The target, a DUF1566 domain-containing protein from Gammaproteobacteria: MNTILKLTTGLVSLCFLGNAIANGSCTNENTAIPYSTPSSDFTLHDNGTVTHNTTGLMWMRCSIGQTWEDESCTGDASGFTWQQALAQNGTAYAGYSDWRVPNKNELASILEQRCYNPIINEAIFPDTPANHFWSSSPYADYSNYALGVNVGIGFVFYYYKGNDFHVRLVRARQ

The starting design, a 69-residue minibinder: EIIKVTLEHNGKTINLEADSVKELAKKFKKRLREFGQPEEMIRSVDDFVARGHGLKQFLLVMKEIASFL

The site centres on an aromatic strand of the target, running from Gly154 through Phe155, Val156, Phe157 and Tyr158 to Tyr159. Nearby are Ile153, the polar pair His132 and Asn150, and a loop bearing Gln113 and Tyr116. The binder meets this surface with Glu40, Met41, Ser44, Phe48 and Arg51 from helix 2, and with Gln57, Leu60, Val61, Glu64, Ile65 and Phe68 from helix 3. All structures and shifts in binding described here come from computation, not experiment. Each trial alters the running best, initially the starting design, and is compared with it.

Trial 1 makes E40W/E64W, and the variant is expected to be a weaker binder. Beforehand, binder Glu40 rests against target Tyr139, while Glu64 hydrogen-bonds to target His132, Asn150 and Tyr159. The variant cannot be placed reliably, so its contacts are unknown. A bulky indole cannot accept hydrogen bonds as a carboxylate does, which makes position 64 a plausible cause, though neither change is tested alone.

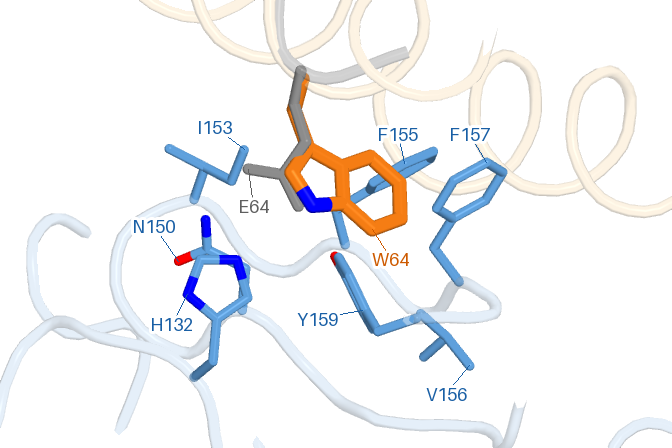
E64W overlaid on the earlier pose, with the old side chain gray, the new one orange and target residues, including His132, Asn150 and Tyr159, blue. Throughout, dashed lines are the polar contacts of just the one model drawn; the text counts only contacts that most of the models share.

Trial 2, R51D, leaves predicted binding about the same. Arg51 in binder helix 2 lies against target Gln113 and hydrogen-bonds to the backbone of Gly154. The shorter aspartate only grazes Gln113, and the binder shifts on the target. The arginine's contacts therefore seem dispensable in this setting.

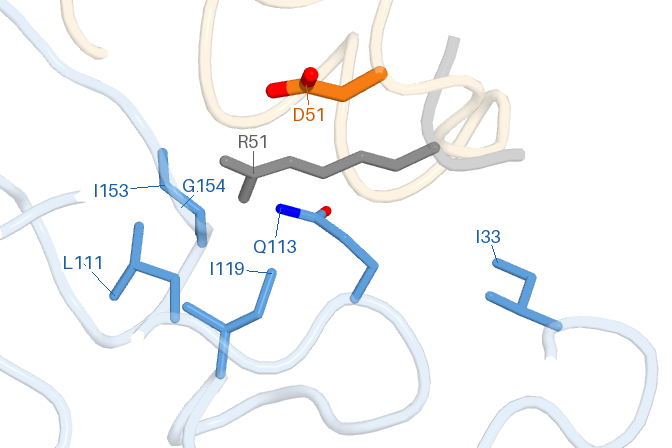
R51D, with target Gln113, Ile119, Ile153 and Gly154.

With F68H in trial 3, the design is expected to bind about as well as before. Histidine lies against target Phe157 and Tyr159 just as phenylalanine does, suggesting that a smaller, more polar ring can serve at this end of helix 3.

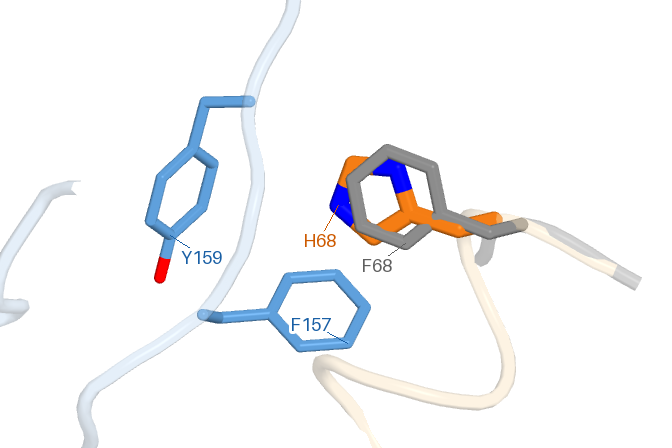
F68H beside target Phe157 and Tyr159, with the old binder overlaid on the new pose.

Trial 4 combines E40D/F68Y, with little effect on expected binding. Binder Asp40 still meets target Tyr139 but sits near the like charge of Asp141. Tyr68 keeps target Tyr159 and gives up Phe157, which binder Ile65 now touches, while binder Pro38 leaves target Tyr158. These differences may be minor or may cancel, and the starting design remains the running best.

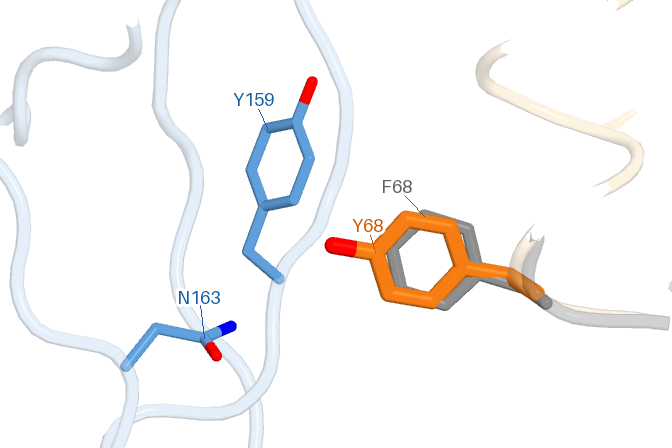
F68Y near target Tyr159 and Asn163, with the old binder overlaid on the new pose.

Trial 5 introduces I65A, which is expected to make a stronger binder. Isoleucine in helix 3 sits against target Phe155, whereas alanine hardly reaches it. Binder Pro38 and Glu40 gain contact with target Phe157, and Glu64 stops packing against target Tyr159. Removing a branched side chain may let the helices settle better over the aromatic strand, and alanine also favors helix formation. I65A is carried forward.

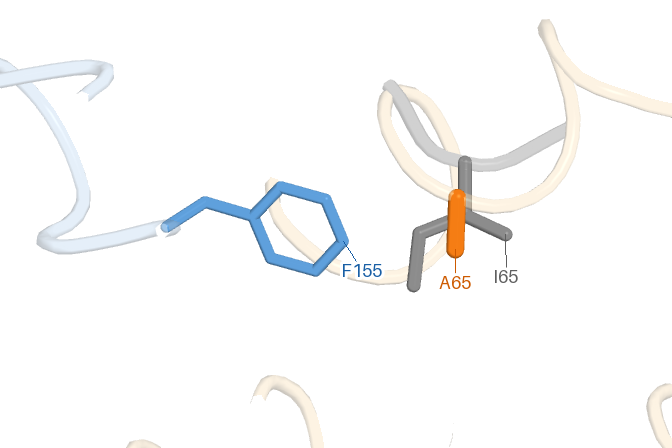
I65A beside target Phe155, with the old binder overlaid on the new pose.

From S44Y/V45W/F68Y, in trial 6, a much weaker binder is expected. In the running best, Ser44 touches target Phe155 and hydrogen-bonds to the Val156 backbone, Val45 skims Phe155, and Phe68 meets Phe157 and Tyr159. No dependable pose emerges for the variant. Since Tyr68 is tolerated in trial 4, crowding by the large rings on helix 2 is the likelier explanation, although it is not isolated.

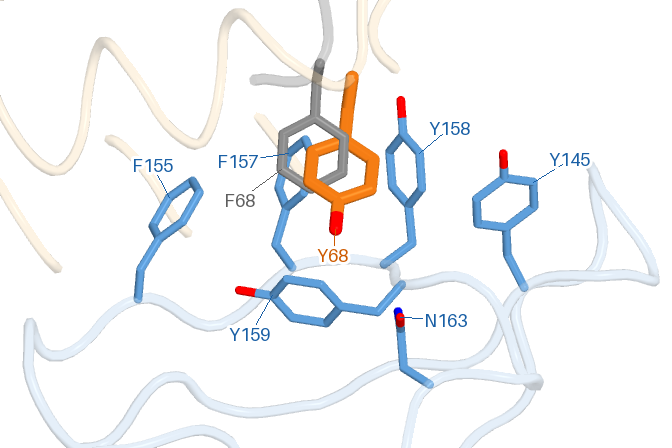
F68Y, with target Phe155, Phe157, Tyr158 and Tyr159.

Trial 7 makes M41W/V61F, and predicted binding is far weaker. Binder Met41 had rested on target Phe157, and Val61 on Ile153 and Phe155, but the variant's placement is too uncertain to assign new contacts. Either aromatic replacement may be too large or rigid for a space that the original side chain already fills.

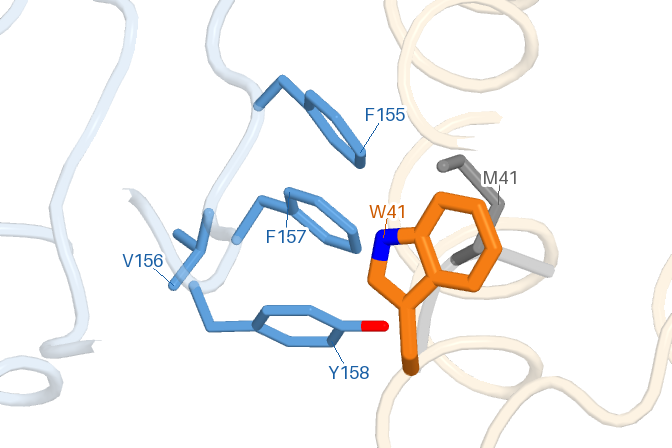
M41W, with target Phe155, Val156, Phe157 and Tyr158.

Trial 8, E1Q, is expected to bind much like the running best. The binder's first residue makes no lasting contact with the target as either glutamate or glutamine, so its charge appears to matter little.

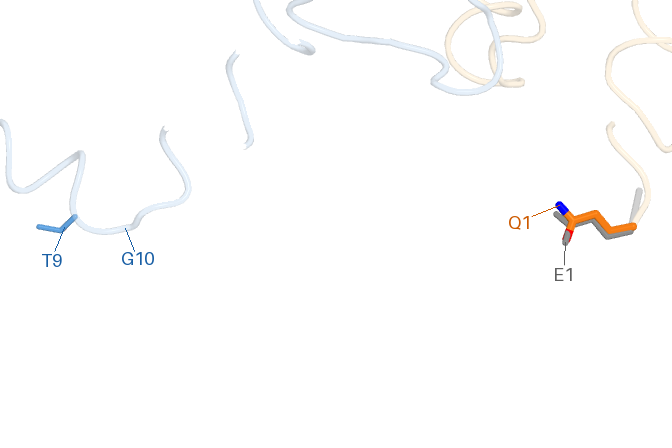
E1Q, with target Thr9 and Gly10.

In trial 9, K4E/L55I leaves expected binding essentially unchanged. Lys4 in binder strand 1 brushes target Lys6, Leu7 and Thr8, and Leu55 in helix 3 touches target Thr9. Neither replacement holds a contact, which suggests that these side chains contribute little here.

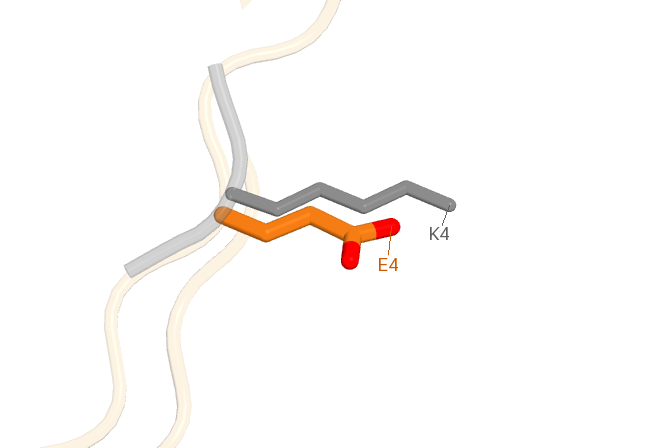
K4E, with no target residue near enough to be drawn.

Trial 10 pairs H9K/R51T, and the result is expected to be a stronger binder. His9 in binder strand 1 had touched target Met1 and hydrogen-bonded to Thr3, whereas Lys9 has no steady partner. In the running best, Arg51 had bonded to target Gln113 and the backbones of Ile153 and Gly154 and touched Ile119; Thr51 merely rests against Gln113. Binder Pro38 also loses target Tyr158, and the Gly52 backbone loses its bond to target Asn30. These losses do not explain the gain, and neither change can be credited alone. Both are carried forward.

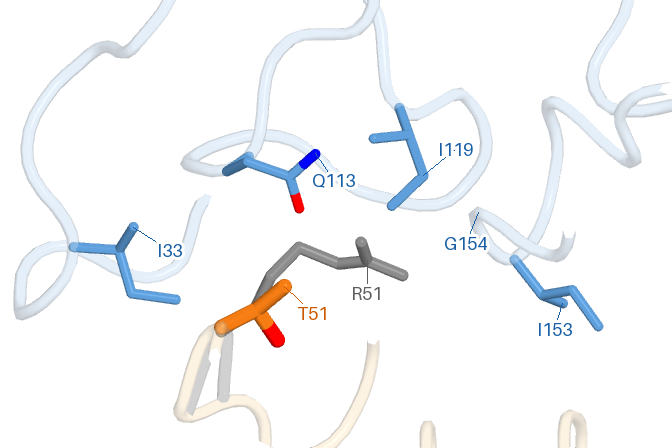
R51T, with target Gln113, Ile119, Ile153 and Gly154.

Trial 11, K29A/Q57Y, gives what is expected to be a much weaker binder. Position 29 in binder helix 1 has no regular target contact before or after. Gln57 lies against target Tyr116, and tyrosine keeps that contact while adding packing against Ile153 and a hydrogen bond to its backbone. The binder moves, bringing its Gly52 and His53 to target Asn30 and taking Val61 off target Phe155. The move may cost more than the new contacts supply, or Lys29 may matter within the binder itself.

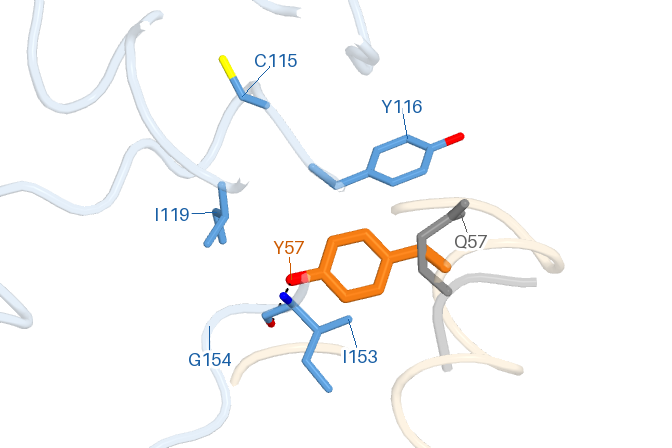
Q57Y, with target Cys115, Tyr116, Ile119 and Ile153.

Trial 12 takes Q57Y alone and is expected to yield a weaker binder. Tyr57 now sits between target Asn28 and Tyr116, hydrogen-bonding to Asn28 and, through its own backbone, to Tyr116. The pose again shifts: binder Phe48 reaches Tyr116, the Thr51 and Gly52 backbones bond to target Asn30, and His53 leaves target Ile33. In this background the larger ring seems to require a less favorable seating, despite the added hydrogen bonds.

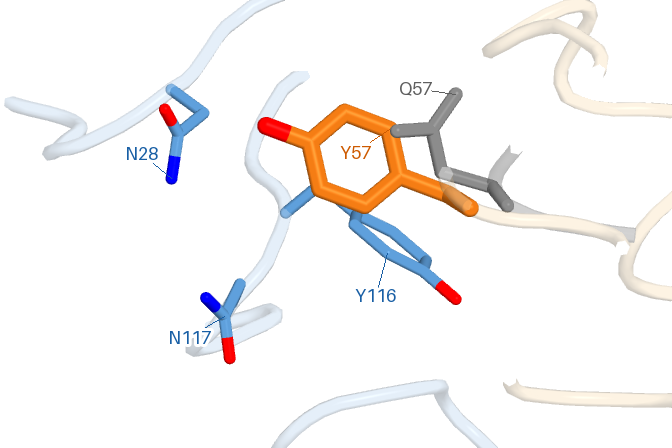
Q57Y, with target Asn28, Tyr116 and Asn117.

For Q57Y/S67Q, in trial 13, the prediction is a far weaker binder. Tyr57 engages target Asn28 and Tyr116 as in trial 12, and position 67 in helix 3 has no stable contact in either form. Binder Pro38 replaces Glu40 against target Tyr158, Phe48 gains Tyr116, and His53 trades target Ile33 for Asn30. The comparison with trial 12 suggests an added cost from S67Q, for which the contacts offer no clear reason.

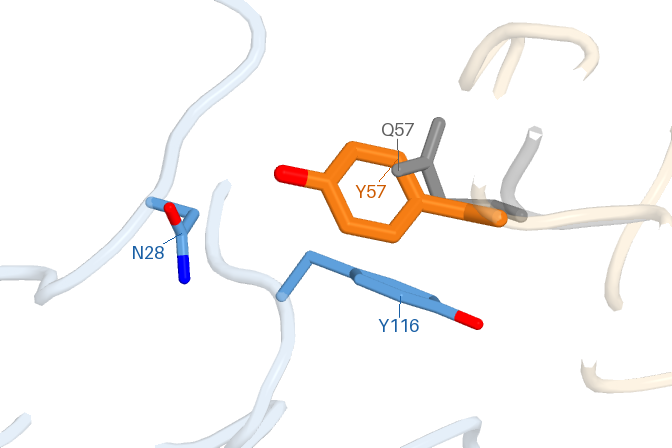
Q57Y, with target Asn28 and Tyr116.

Trial 14 makes T51R/Q57Y, and a weaker binder is expected. Where Thr51 only touches target Gln113, arginine hydrogen-bonds to it and to the Ile153 backbone, and reaches Ile119. Tyr57 simply lies against target Tyr116, as glutamine does. The binder shifts, with residues 51 to 53 engaging target Asn30, while Glu40 loses target Tyr158 and His53 loses Ile33. Restoring arginine is apparently not enough to accommodate the tyrosine.

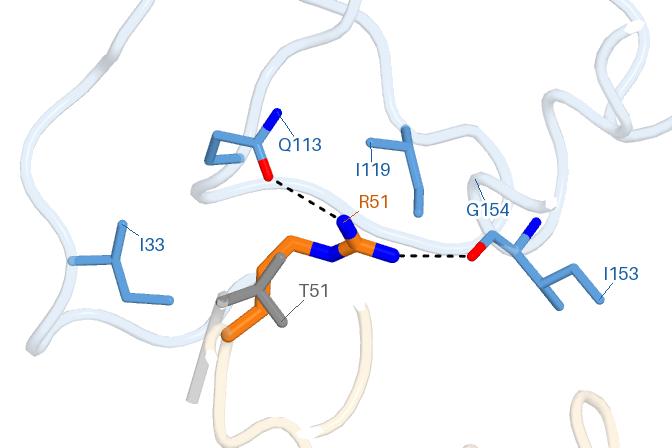
T51R, with target Ile33, Gln113, Ile119 and Ile153.

With S44Q, trial 15 is expected to give a weaker binder. Glutamine in helix 2 preserves both of serine's roles, touching target Phe155 and bonding to the Val156 backbone. Elsewhere, binder His53 moves from target Ile33 to Asn30. The contacts explain little, though a longer side chain may make the same bond less comfortably in this pose.

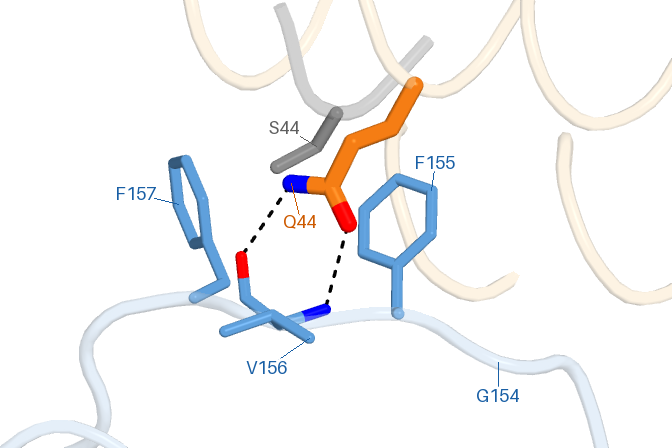
S44Q, with target Gly154, Phe155, Val156 and Phe157.

Trial 16 combines S44Q/T51R/Q57Y, and this design is expected to be a stronger binder. Gln44 keeps serine's contacts with target Phe155 and Val156. Arg51 leaves threonine's partner, target Gln113, and bonds to the backbones of Ile153 and Gly154. Tyr57 retains target Tyr116, adds packing against Ile153 and bonds to its backbone. Binder Phe48 gains Phe155, Gly52 bonds to target Asn30 and His53 meets target Arg114, while binder Pro38, His53 and Val61 lose Phe157, Ile33 and Phe155, respectively.

All three changes are carried forward. The design differs from that of trial 14 only by S44Q, so a change that is unfavorable alone is favorable beside Arg51 and Tyr57. One reading is that the longer side chains together suit a seating in which each can reach the target backbone between Ile153 and Val156.

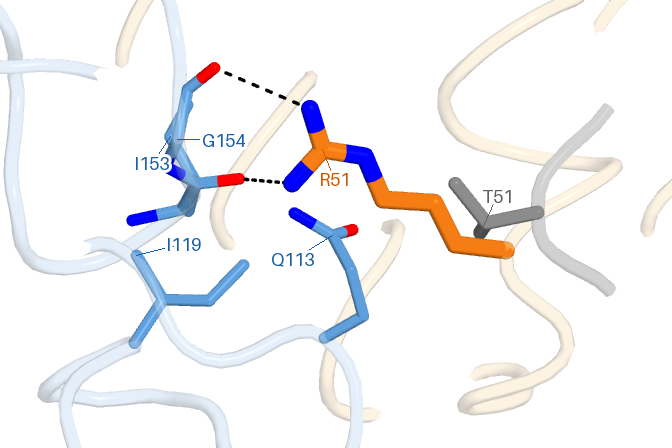
T51R near target Gln113, Ile119, Ile153 and Gly154, with the old binder overlaid on the new pose.

Trial 17, K4H, is expected to bind about as well as the running best and is not kept. Binder Lys4 forms a main-chain hydrogen bond with target Thr8, whereas His4 has no persistent contact. This end of the strand pairing seems to add little.

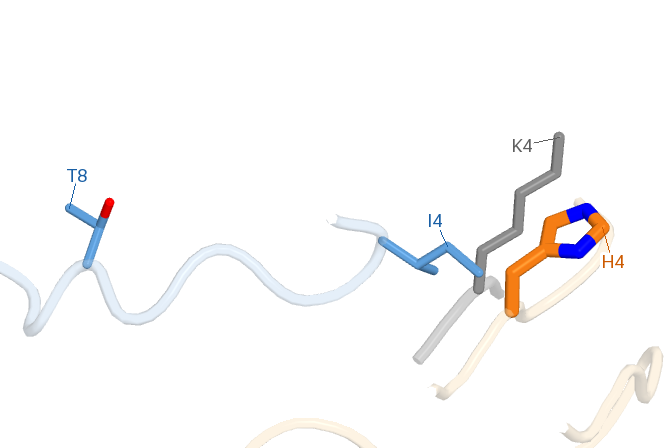
K4H, with target Ile4 and Thr8.

The best design overall comes from trial 16. It differs from the start by H9K/S44Q/Q57Y/I65A, has a confidently modelled interface and is expected to be a much stronger binder than the starting design.

Its sequence: EIIKVTLEKNGKTINLEADSVKELAKKFKKRLREFGQPEEMIRQVDDFVARGHGLKYFLLVMKEAASFL

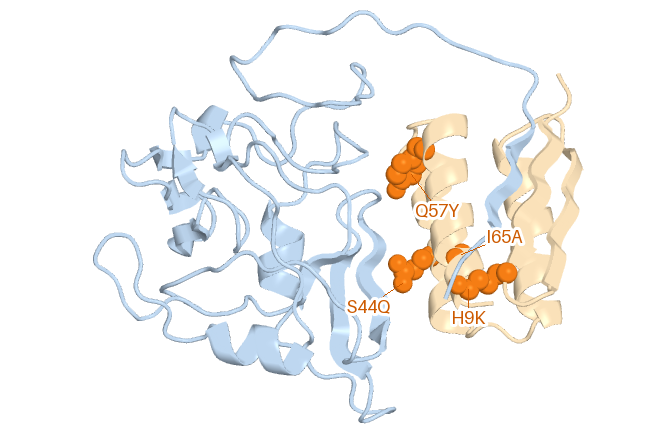
The final complex, with the target pale blue, the binder pale orange and the side chains that differ from the start as orange spheres.

The predictions favor a binder that covers the target's aromatic strand while hydrogen-bonding to its exposed backbone. Hydrophobic side chains supply the cover: binder Met41 on target Phe157, Phe48 on Phe155, Leu60 and Val61 on Ile153, and a ring at position 68 against Phe157 and Tyr159. Binder Gln44, Arg51 and Tyr57 supply the bonds to that backbone and are favored as a set. A carboxylate at position 64 suits target His132, Asn150 and Tyr159, and small alanine is preferred to isoleucine at 65. At the margins, binder His53 engages the target loop from Gln113 to Tyr116, and strand 1 pairs through its main chain with target Ile4, Lys6 and Thr8, with position 4 tolerant of substitution.

The predictions disfavor the combinations that put large aromatics at binder positions 40 and 64, 44 and 45, or 41 and 61, as well as Gln44 or Tyr57 without the rest of their set. Added contacts alone are a poor guide on this surface, where modelled binding appears to depend on side chains whose sizes suit the same pose.